Client: The target is the DUF721 domain-containing protein from Porphyromonas: MEKSEIQKVDQVIRAWLEDEPLMYERLLEVEALEALPQVLGPLYKFLGRSRIHDGVLYLTFNSSVVRSQLSNNKAELLLRLNTAVGAELIRQIVFL

The starting antibody Fv, with heavy and light chains each numbered sequentially, is: VH: QVQLVQSGAEVKKPGSSVKVSCKASGYTFRDRMIHWVRQAPGQGLEWMGIISIGLGLTYYNQRFKGRVTITADESTSTAYMELSSLRSEDTAVYYCARQEHFTNGFGYWGQGTLVTVSS VL: DIVMTQTPLSLSVTPGQPASISCRSSQSLLVSVGISLLHWYLQKPGQSPQLLIYKASNRLSGVPDRFSGSGSGTDFTLKISRVEAEDVGVYYCMQSWELPTTFGQGTKLEIK

Backbone model:
């Protein structure tokens, strides 16, 4: 494939993704949830449920100490998750 | 076309501060994160920090703790990196770079800003 | 912090010959099956770094097919099947798995 043809294919893929914002967002949400083990590290084993809705990440933990520790570090957790997906996906984290 | 254009070279004395600008164009500024990376003469790349413009959040390399401040002005689509208490070892080219959604890598870089710190 | 170790630090290659650069991370860069947050950059003389390979093995659009990336987890390789004069510069691996993001020391590629 010629260099110019490769550039055209890449441009088409990018344009298609821009026209499918709901599907793209769903893919990023899956990636963000899959990054939780990496972001939470040793604390991941205390994680209960996790889900994302309207840019809000909902988390439950089976340890009040862990929940409190992560609640005090929400900003860093949020930034690490968005960095892991490479997008400004998550706006808020809520501990249930 | 996405473009990051940085401010010009600076010569500074030890103990002073420098603030490098990075003007973004060709995309919606608040939708992407901006990183700052520096390179001392003849040396490798060193990551300094990140700003999430949409959320107003920053994270800094602990090696620069207390000396680096990264900000952004959405009205001018410009990111800033300020390094205080300058030392001679802070002499470097300073880059801004945009993180890409699809690749996760740094797909667009500014042209670099040489900051020289000398007595 | 994740330490990224490149080998060799300098490489001198006859034009048309292959080149291979290794990058090893101090911990796994896997996020999910088949995805490692490891990227390769080329900094040509006097230029800003440019992204070549993302997520270990994916060529960025416009990067010649003589460049290829491989590896997973902790061990990664960048290969150039036939080195050309325009490939001269310093190659860096970078992890985006955690903050702070870290780079390898760089591998300087020269033509002999």
């Amino acid at each position: 494939m010629e260099k110019s043809e490769i550039q055209k294919v890449d441009q088409v893929i990018r344009a298609w993704l821009e026209d499918e914002p709901l599907m793209y967002e769903r893919l990023l949400e899956v990636e963000a949830l899959e990054a939780l083990p990496q972001v939470l590290g040793p604390l991941y084993k205390f994680l209960g449920r996790s889900r994302i809705h309207d840019g809000v990440l909902y988390l439950t933990f089976n340890s009040s100490v862990v929940r409190s520790q992560l609640s005090n570090n929400k900003a860093e957790l949020l930034l690490r998750l968005n960095t892991a997906v490479g997008a400004e996906l998550i706006r808020q984290i809520v501990f249930l | 076309q996405v473009q990051l254009v940085q401010s010009g070279a600076e010569v500074k004395k030890p103990g002073s501060s420098v603030k490098v600008s990075c003007k973004a164009s060709g995309y919606t500024f608040r939708d992407r994160m901006i990183h700052w990376v520096r390179q001392a003469p003849g040396q490798g790349l060193e990551w300094m920090g990140i700003i999430s413009i949409g959320l107003g959040l920053t994270y800094y390399n602990q090696r620069f703790k207390g000396r680096v401040t990264i900000t952004a002005d959405e009205s001018t689509s410009t990111a800033y990196m300020e390094l205080s208490s300058l030392r001679s070892e802070d002499t470097a080219v300073y880059y801004c770079a945009r993180q890409e959604h699809f690749t996760n890598g740094f797909g667009y870089w500014g042209q670099g800003t040489l900051v020289t710190v000398s007595s | 912090d994740i330490v990224m170790t490149q080998t060799p630090l300098s490489l001198s290659v006859t034009p048309g010959q292959p080149a291979s650069i290794s990058c090893r991370s101090s911990q796994s860069l896997l996020v999910s099956v088949g995805i490692s947050l490891l990227h390769w950059y080329l900094q040509k003389p006097g230029q800003s770094p440019q992204l070549l390979i993302y997520k270990a093995s994916n060529r960025l659009s416009g990067v010649p097919d003589r460049f290829s990336g491989s590896g997973s987890g902790t061990d990664f390789t960048l290969k150039i099947s036939r080195v050309e004069a325009e490939d001269v510069g310093v190659y860096y691996c970078m992890q985006s798995w955690e903050l702070p993001t870290t780079f390898g020391q760089g591998t300087k590629l020269e033509i002999k």

Consultant: Every structure and binding outcome here is predicted by a model, not measured.

Client: What do heavy S52N and G54H do together?

Consultant: Heavy Ser52 and the backbone of heavy Gly54 both hydrogen-bond to target Glu88. Predicted binding is greatly reduced, and the mutant has no reliable placement. Larger side chains may crowd the loop around that glutamate.

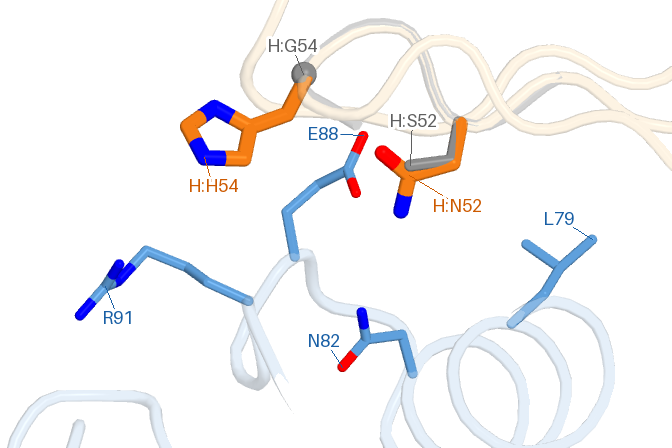
Heavy S52N and G54H overlaid on the earlier pose near target Glu88, with old side chains gray, new ones orange and target residues blue. The close-ups each come from a single predicted structure, whose polar contacts are dashed; the text goes by what most predictions agree on, which may be fewer bonds.

Client: And heavy Y59W with light W97N?

Consultant: Heavy Tyr59 rests against target Glu76 and Leu79, while light Trp97 touches target Gln38 and hydrogen-bonds to it through its backbone. The pair is predicted to weaken binding severely. No dependable structure shows which edit is responsible.

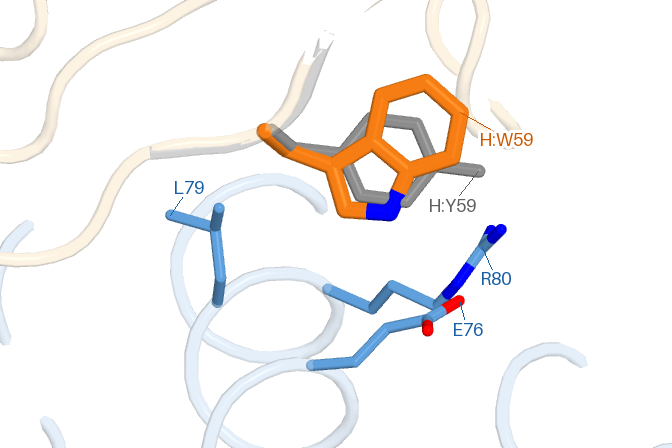
Heavy Y59W overlaid on the earlier pose near target Glu76, Leu79 and Arg80.

Client: What about heavy S52R with light L99Q?

Consultant: Heavy Ser52 bonds to target Glu88, and light Leu99 lies against target Leu79. Predicted binding falls sharply, leaving the pose uncertain. Arginine may be too bulky despite its complementary charge, or glutamine may spoil a hydrophobic contact.

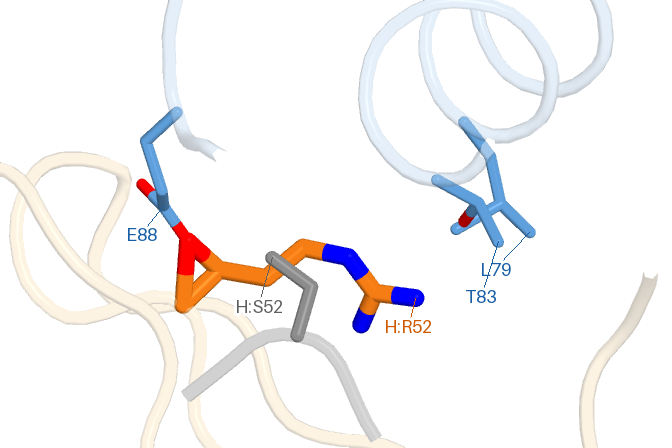
Heavy S52R beside target Leu79, Thr83 and Glu88.

Client: How does heavy H101P fare?

Consultant: Heavy His101 hydrogen-bonds to target Tyr24 and touches both it and Ala87. Predicted binding is greatly improved, and this mutant becomes the template for further edits. Proline still touches target Tyr24, while heavy Phe102 gains target Leu27 and Leu28, and light Lys55 forms a salt bridge with target Glu31. Proline's restricted backbone probably shapes the loop favorably, outweighing the lost hydrogen bond.

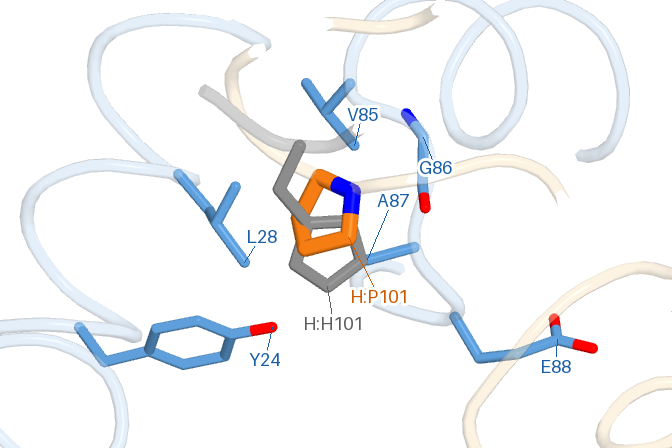
Heavy H101P among target Tyr24, Leu28, Gly86 and Ala87.

Client: What happens with heavy P101D and light E98K?

Consultant: Heavy Pro101 sits against target Tyr24, and light Glu98 only grazes target Arg80. This mutant is predicted to bind far more weakly, with no trustworthy pose. Losing proline may undo the loop's shape, though the charge changes could also matter.

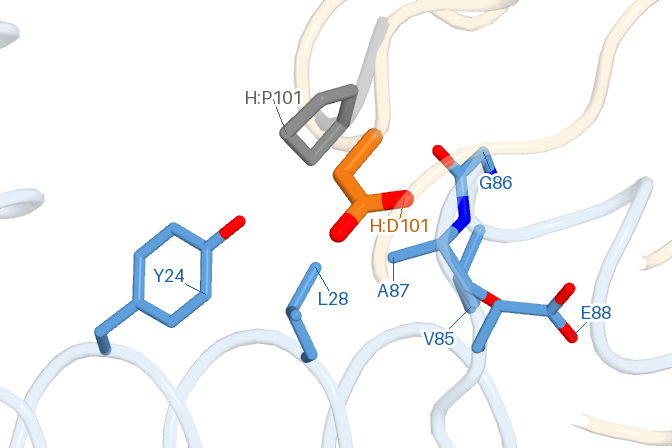
Heavy P101D overlaid on the earlier pose near target Tyr24 and Glu88.

Client: And heavy F102L alone?

Consultant: Heavy Phe102 contacts target Tyr24, Leu27 and Leu28. Predicted binding is essentially unchanged, so the template keeps phenylalanine. Leucine meets target Arg14, Tyr24 and Leu28, suggesting that this patch accepts a hydrophobic side chain without a ring.

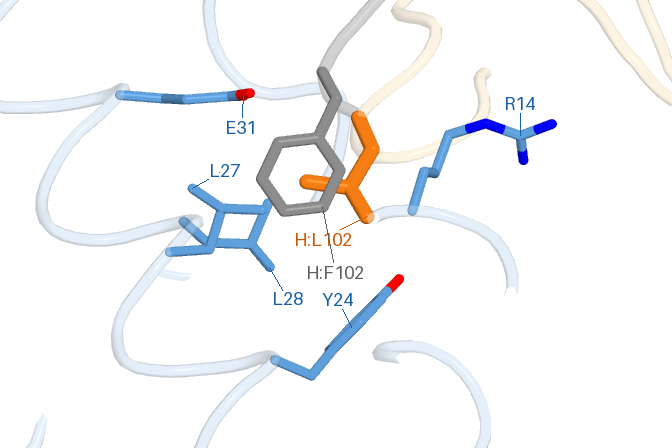
Heavy F102L beside target Arg14, Tyr24, Leu27 and Leu28.

Client: What about heavy I53L with F102Y?

Consultant: The backbone of heavy Ile53 bonds to target Glu88, and heavy Phe102 covers that hydrophobic patch. Predicted binding is much reduced, and the contacts cannot be assigned. Burying tyrosine's hydroxyl may be costly, but the leucine could contribute too.

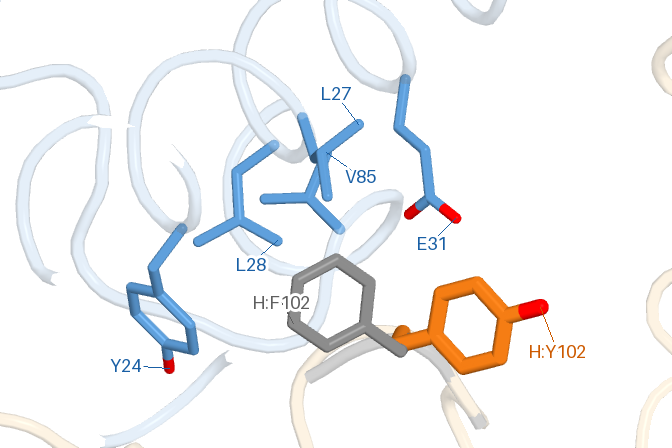
Heavy F102Y overlaid on the earlier pose near target Tyr24, Leu27 and Leu28.

Client: How do heavy D31N and light V31T compare?

Consultant: Heavy Asp31 bonds backbone to backbone with target Glu88, while light Val31 brushes target Glu34, Ala35 and Gln38. The pair is predicted to strengthen binding, and both edits join the template. The backbone bond persists, and light Thr31 grazes target Gln38. Light Ser32 gains a hydrogen bond to target Glu34's backbone and light Val33 touches that residue, although heavy Asn104 loses its bond to target Thr83. Removing negative charge near a glutamate may help, as may a resettled light loop.

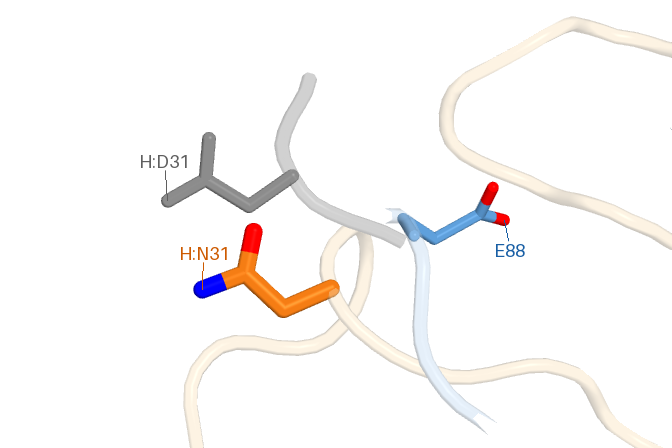
Heavy D31N beside target Glu88.

Client: And heavy F102K with light V33H?

Consultant: Heavy Phe102 now contacts target Tyr24, Leu27, Leu28 and Glu31, and light Val33 meets target Glu34. Predicted binding drops steeply. Lysine forms a salt bridge with target Glu18 but approaches the positive Arg14, histidine hydrogen-bonds to target Glu34, and light Lys55 loses its bridge. The new polar contacts apparently cannot make up for vacating the hydrophobic patch.

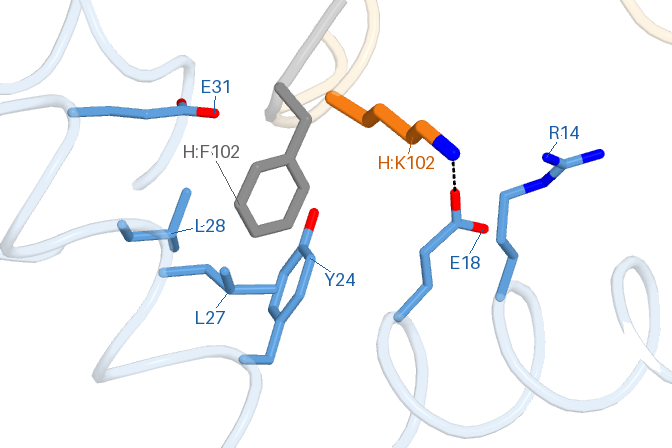
Heavy F102K with target Arg14, Glu18, Tyr24 and Leu28.

Client: What do heavy N31D and M33Q do?

Consultant: Heavy Asn31 makes the backbone bond to target Glu88, and heavy Met33 nestles against target Asn82, Thr83, Gly86 and Ala87. They are predicted to weaken binding greatly, with no reliable pose. Glutamine may be too polar for methionine's place, and the negative charge also returns.

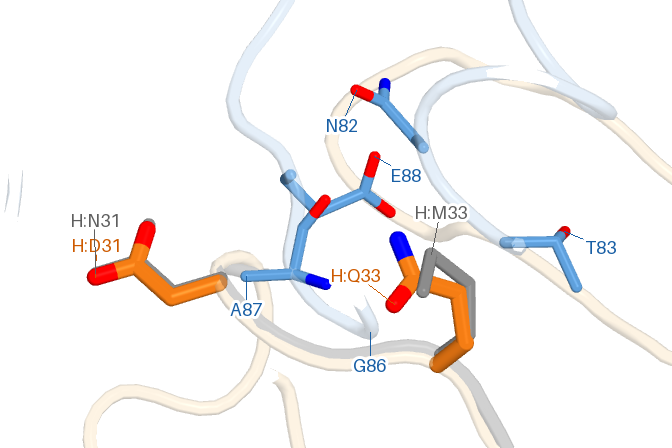
Heavy M33Q and N31D overlaid on the earlier pose near target Asn82, Gly86 and Glu88.

Client: What about heavy I53V with light S32V?

Consultant: Heavy Ile53 bonds to target Glu88, while light Ser32 bonds to target Glu34's backbone and touches Pro37. Predicted binding is about the same, so the template stands. Heavy Val53 keeps its backbone bond, and light Val32 retains only the proline contact, suggesting that serine's bond is dispensable.

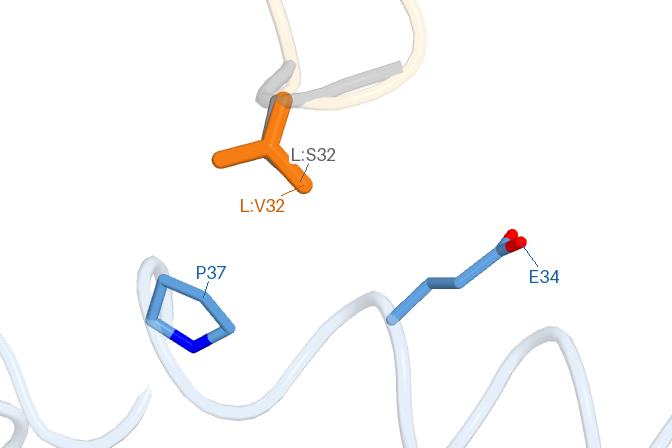
Light S32V near target Glu34 and Pro37, with the old binder overlaid on the new pose.

Client: And heavy M33Y with Y59D?

Consultant: Heavy Met33 lies against target Asn82, Thr83, Gly86 and Ala87, whereas heavy Tyr59 now only skims target Glu76, Leu79 and Arg80. Predicted binding is sharply reduced, and the placement is uncertain. Tyrosine may not fit methionine's space, and aspartate may repel target Glu76.

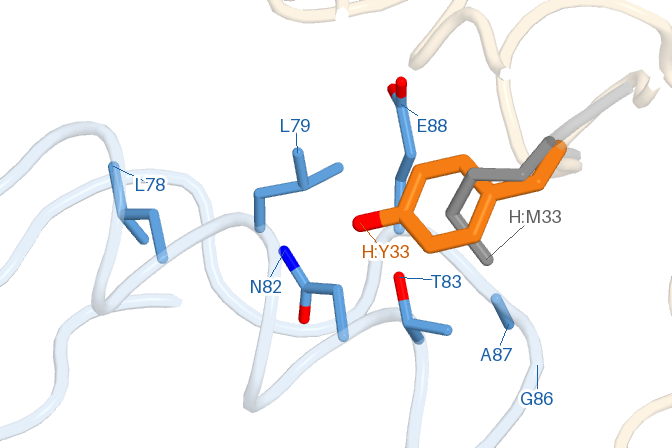
Heavy M33Y among target Asn82, Thr83, Gly86 and Ala87.

Client: How does light Y54S fare?

Consultant: This framework tyrosine has no consistent target contact in the template. Predicted binding is roughly unchanged, and tyrosine stays. Serine makes no lasting contact either, which probably explains the tolerance.

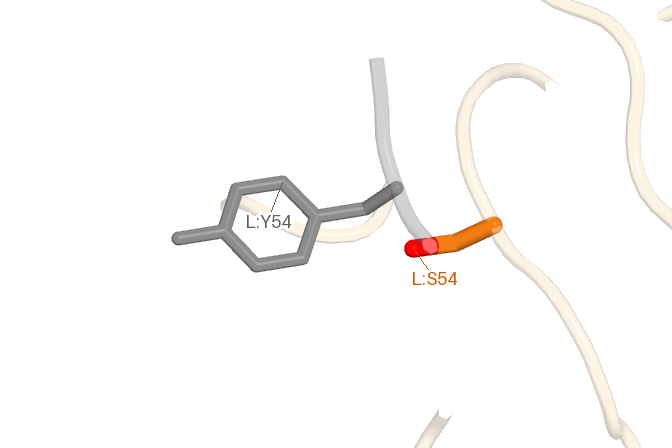
Light Y54S, with no target residue close enough to draw.

Client: What about heavy R32N with P101N?

Consultant: Heavy Arg32 hydrogen-bonds to target Tyr24 and touches Ala87, and heavy Pro101 leans on the same tyrosine. Predicted binding is far weaker, without a dependable pose. Disturbing both partners of that tyrosine may be the cause.

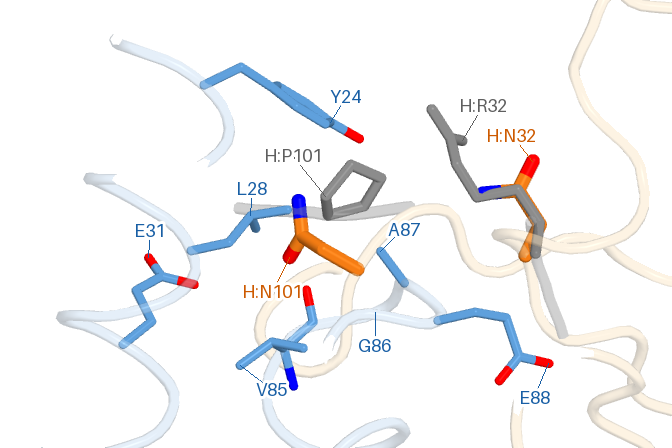
Heavy P101N and R32N overlaid on the earlier pose near target Tyr24 and Ala87.

Client: And light L60I?

Consultant: Light Leu60, in CDR-L2, makes no persistent contact with the target. The edit leaves predicted binding about level and is not kept. Isoleucine is chemically similar and likewise stays out of the interface.

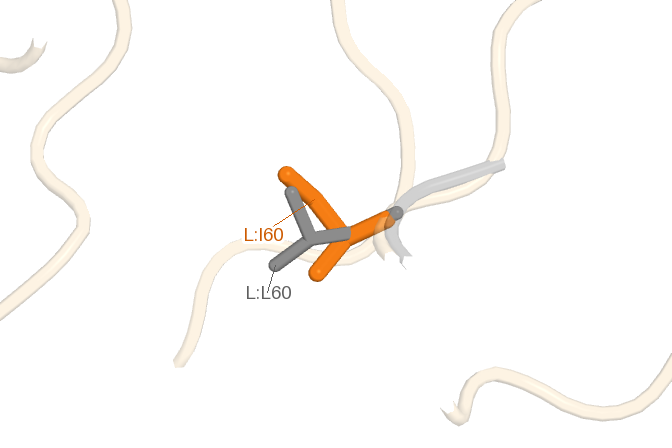
Light L60I, with the old binder overlaid on the new pose and no target residue close enough to draw.

Client: What happens with heavy R32W and F102M?

Consultant: Heavy Arg32 bonds to target Tyr24 and touches Ala87, and heavy Phe102 covers the patch around target Leu28. Predicted binding is reduced. Tryptophan merely grazes target Tyr24, Gly86 and Glu88, and methionine hardly reaches Leu27. Heavy Leu55 trades target Leu78 for a backbone bond to Glu88, and heavy Leu57 gains target Leu79, apparently too little to compensate.

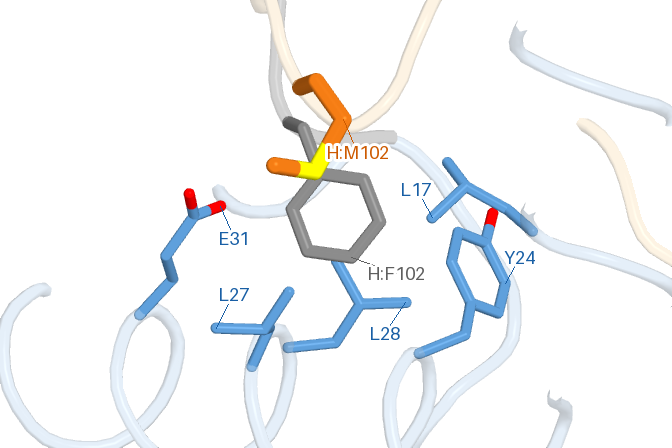
Heavy F102M near target Tyr24, Leu27 and Leu28.

Client: And heavy I53P with N104I?

Consultant: Heavy Ile53's backbone bonds to target Glu88, and heavy Asn104 bonds to target Ala84's backbone. Predicted binding is improved, making this the template. Proline, lacking a backbone NH, only brushes target Glu88, but heavy Leu55 now touches that glutamate and supplies a backbone bond. Heavy Ile104 meets target Val85, and heavy Leu57 gains target Leu78, while light Ser32's bond and light Lys55's bridge disappear. Added hydrophobic contact may explain the gain, though neither edit is isolated.

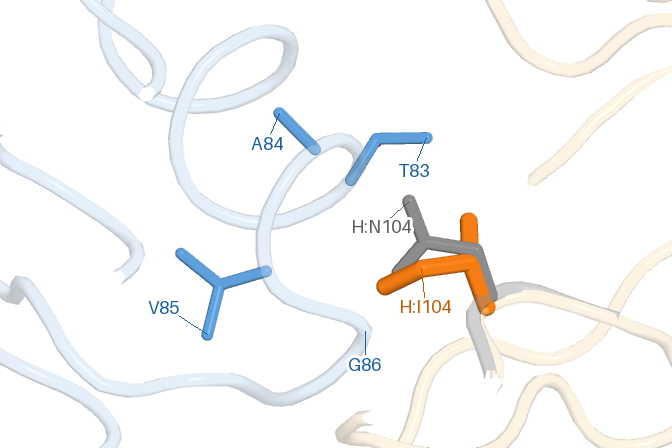
Heavy N104I near target Ala84 and Val85, with the old binder overlaid on the new pose.

Client: What about heavy R32I with M33W?

Consultant: Heavy Arg32 bonds to target Tyr24, and heavy Met33 contacts target Asn82, Gly86 and Ala87. The pair is predicted to weaken binding severely, leaving no credible pose. Isoleucine's side chain cannot hydrogen-bond, and tryptophan may be too large.

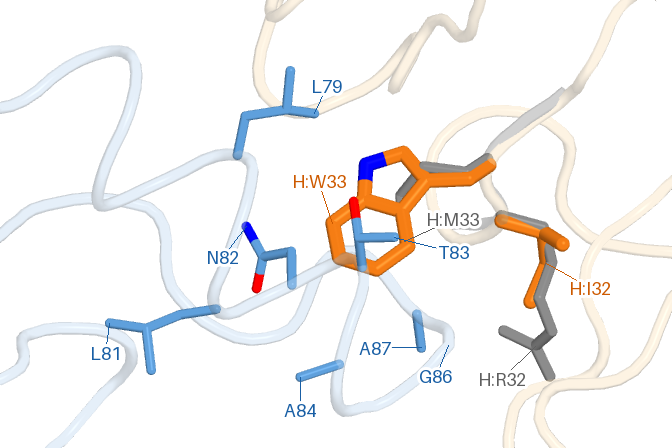
Heavy M33W and R32I overlaid on the earlier pose near target Asn82, Gly86 and Ala87.

Client: Which design comes out best?

Consultant: The one carrying heavy D31N, I53P, H101P and N104I with light V31T has a confidently modelled interface and greatly improved predicted binding over the start: VH: QVQLVQSGAEVKKPGSSVKVSCKASGYTFRNRMIHWVRQAPGQGLEWMGIISPGLGLTYYNQRFKGRVTITADESTSTAYMELSSLRSEDTAVYYCARQEPFTIGFGYWGQGTLVTVSS VL: DIVMTQTPLSLSVTPGQPASISCRSSQSLLTSVGISLLHWYLQKPGQSPQLLIYKASNRLSGVPDRFSGSGSGTDFTLKISRVEAEDVGVYYCMQSWELPTTFGQGTKLEIK

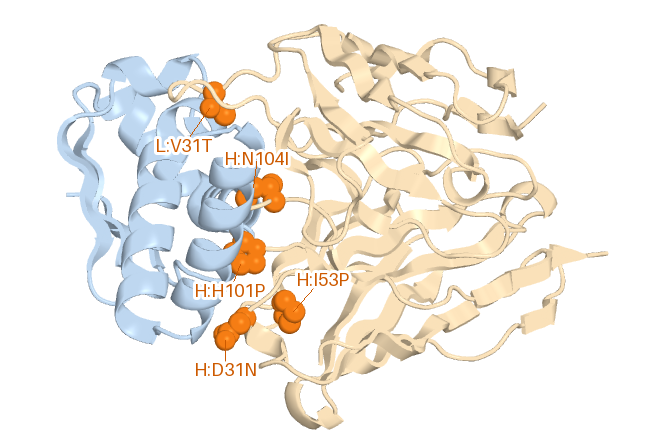
The final complex, with the target pale blue, the binder pale orange and side chains that differ from the start as orange spheres.

Client: So what does this target want from a binder?

Consultant: The predictions favor surrounding target Glu88 with polar partners: a small heavy Ser52, the backbones of heavy Asn31, Gly54 and Leu55, and a salt bridge from heavy Arg30. Around target Tyr24 and Leu28, they favor proline at heavy 101, phenylalanine or leucine at heavy 102, and a hydrogen bond from heavy Arg32. Hydrophobic side chains suit the stretch from target Leu78 to Ala87, notably flexible heavy Met33, heavy Leu57 and Ile104, and light Leu99, while light Trp97 holds target Gln38.

They disfavor bulk at heavy 52 and 54, aromatic or polar replacements for heavy Met33, and charged or polar groups at heavy 101 and 102. Those warnings come mostly from paired edits, so each position's share remains uncertain.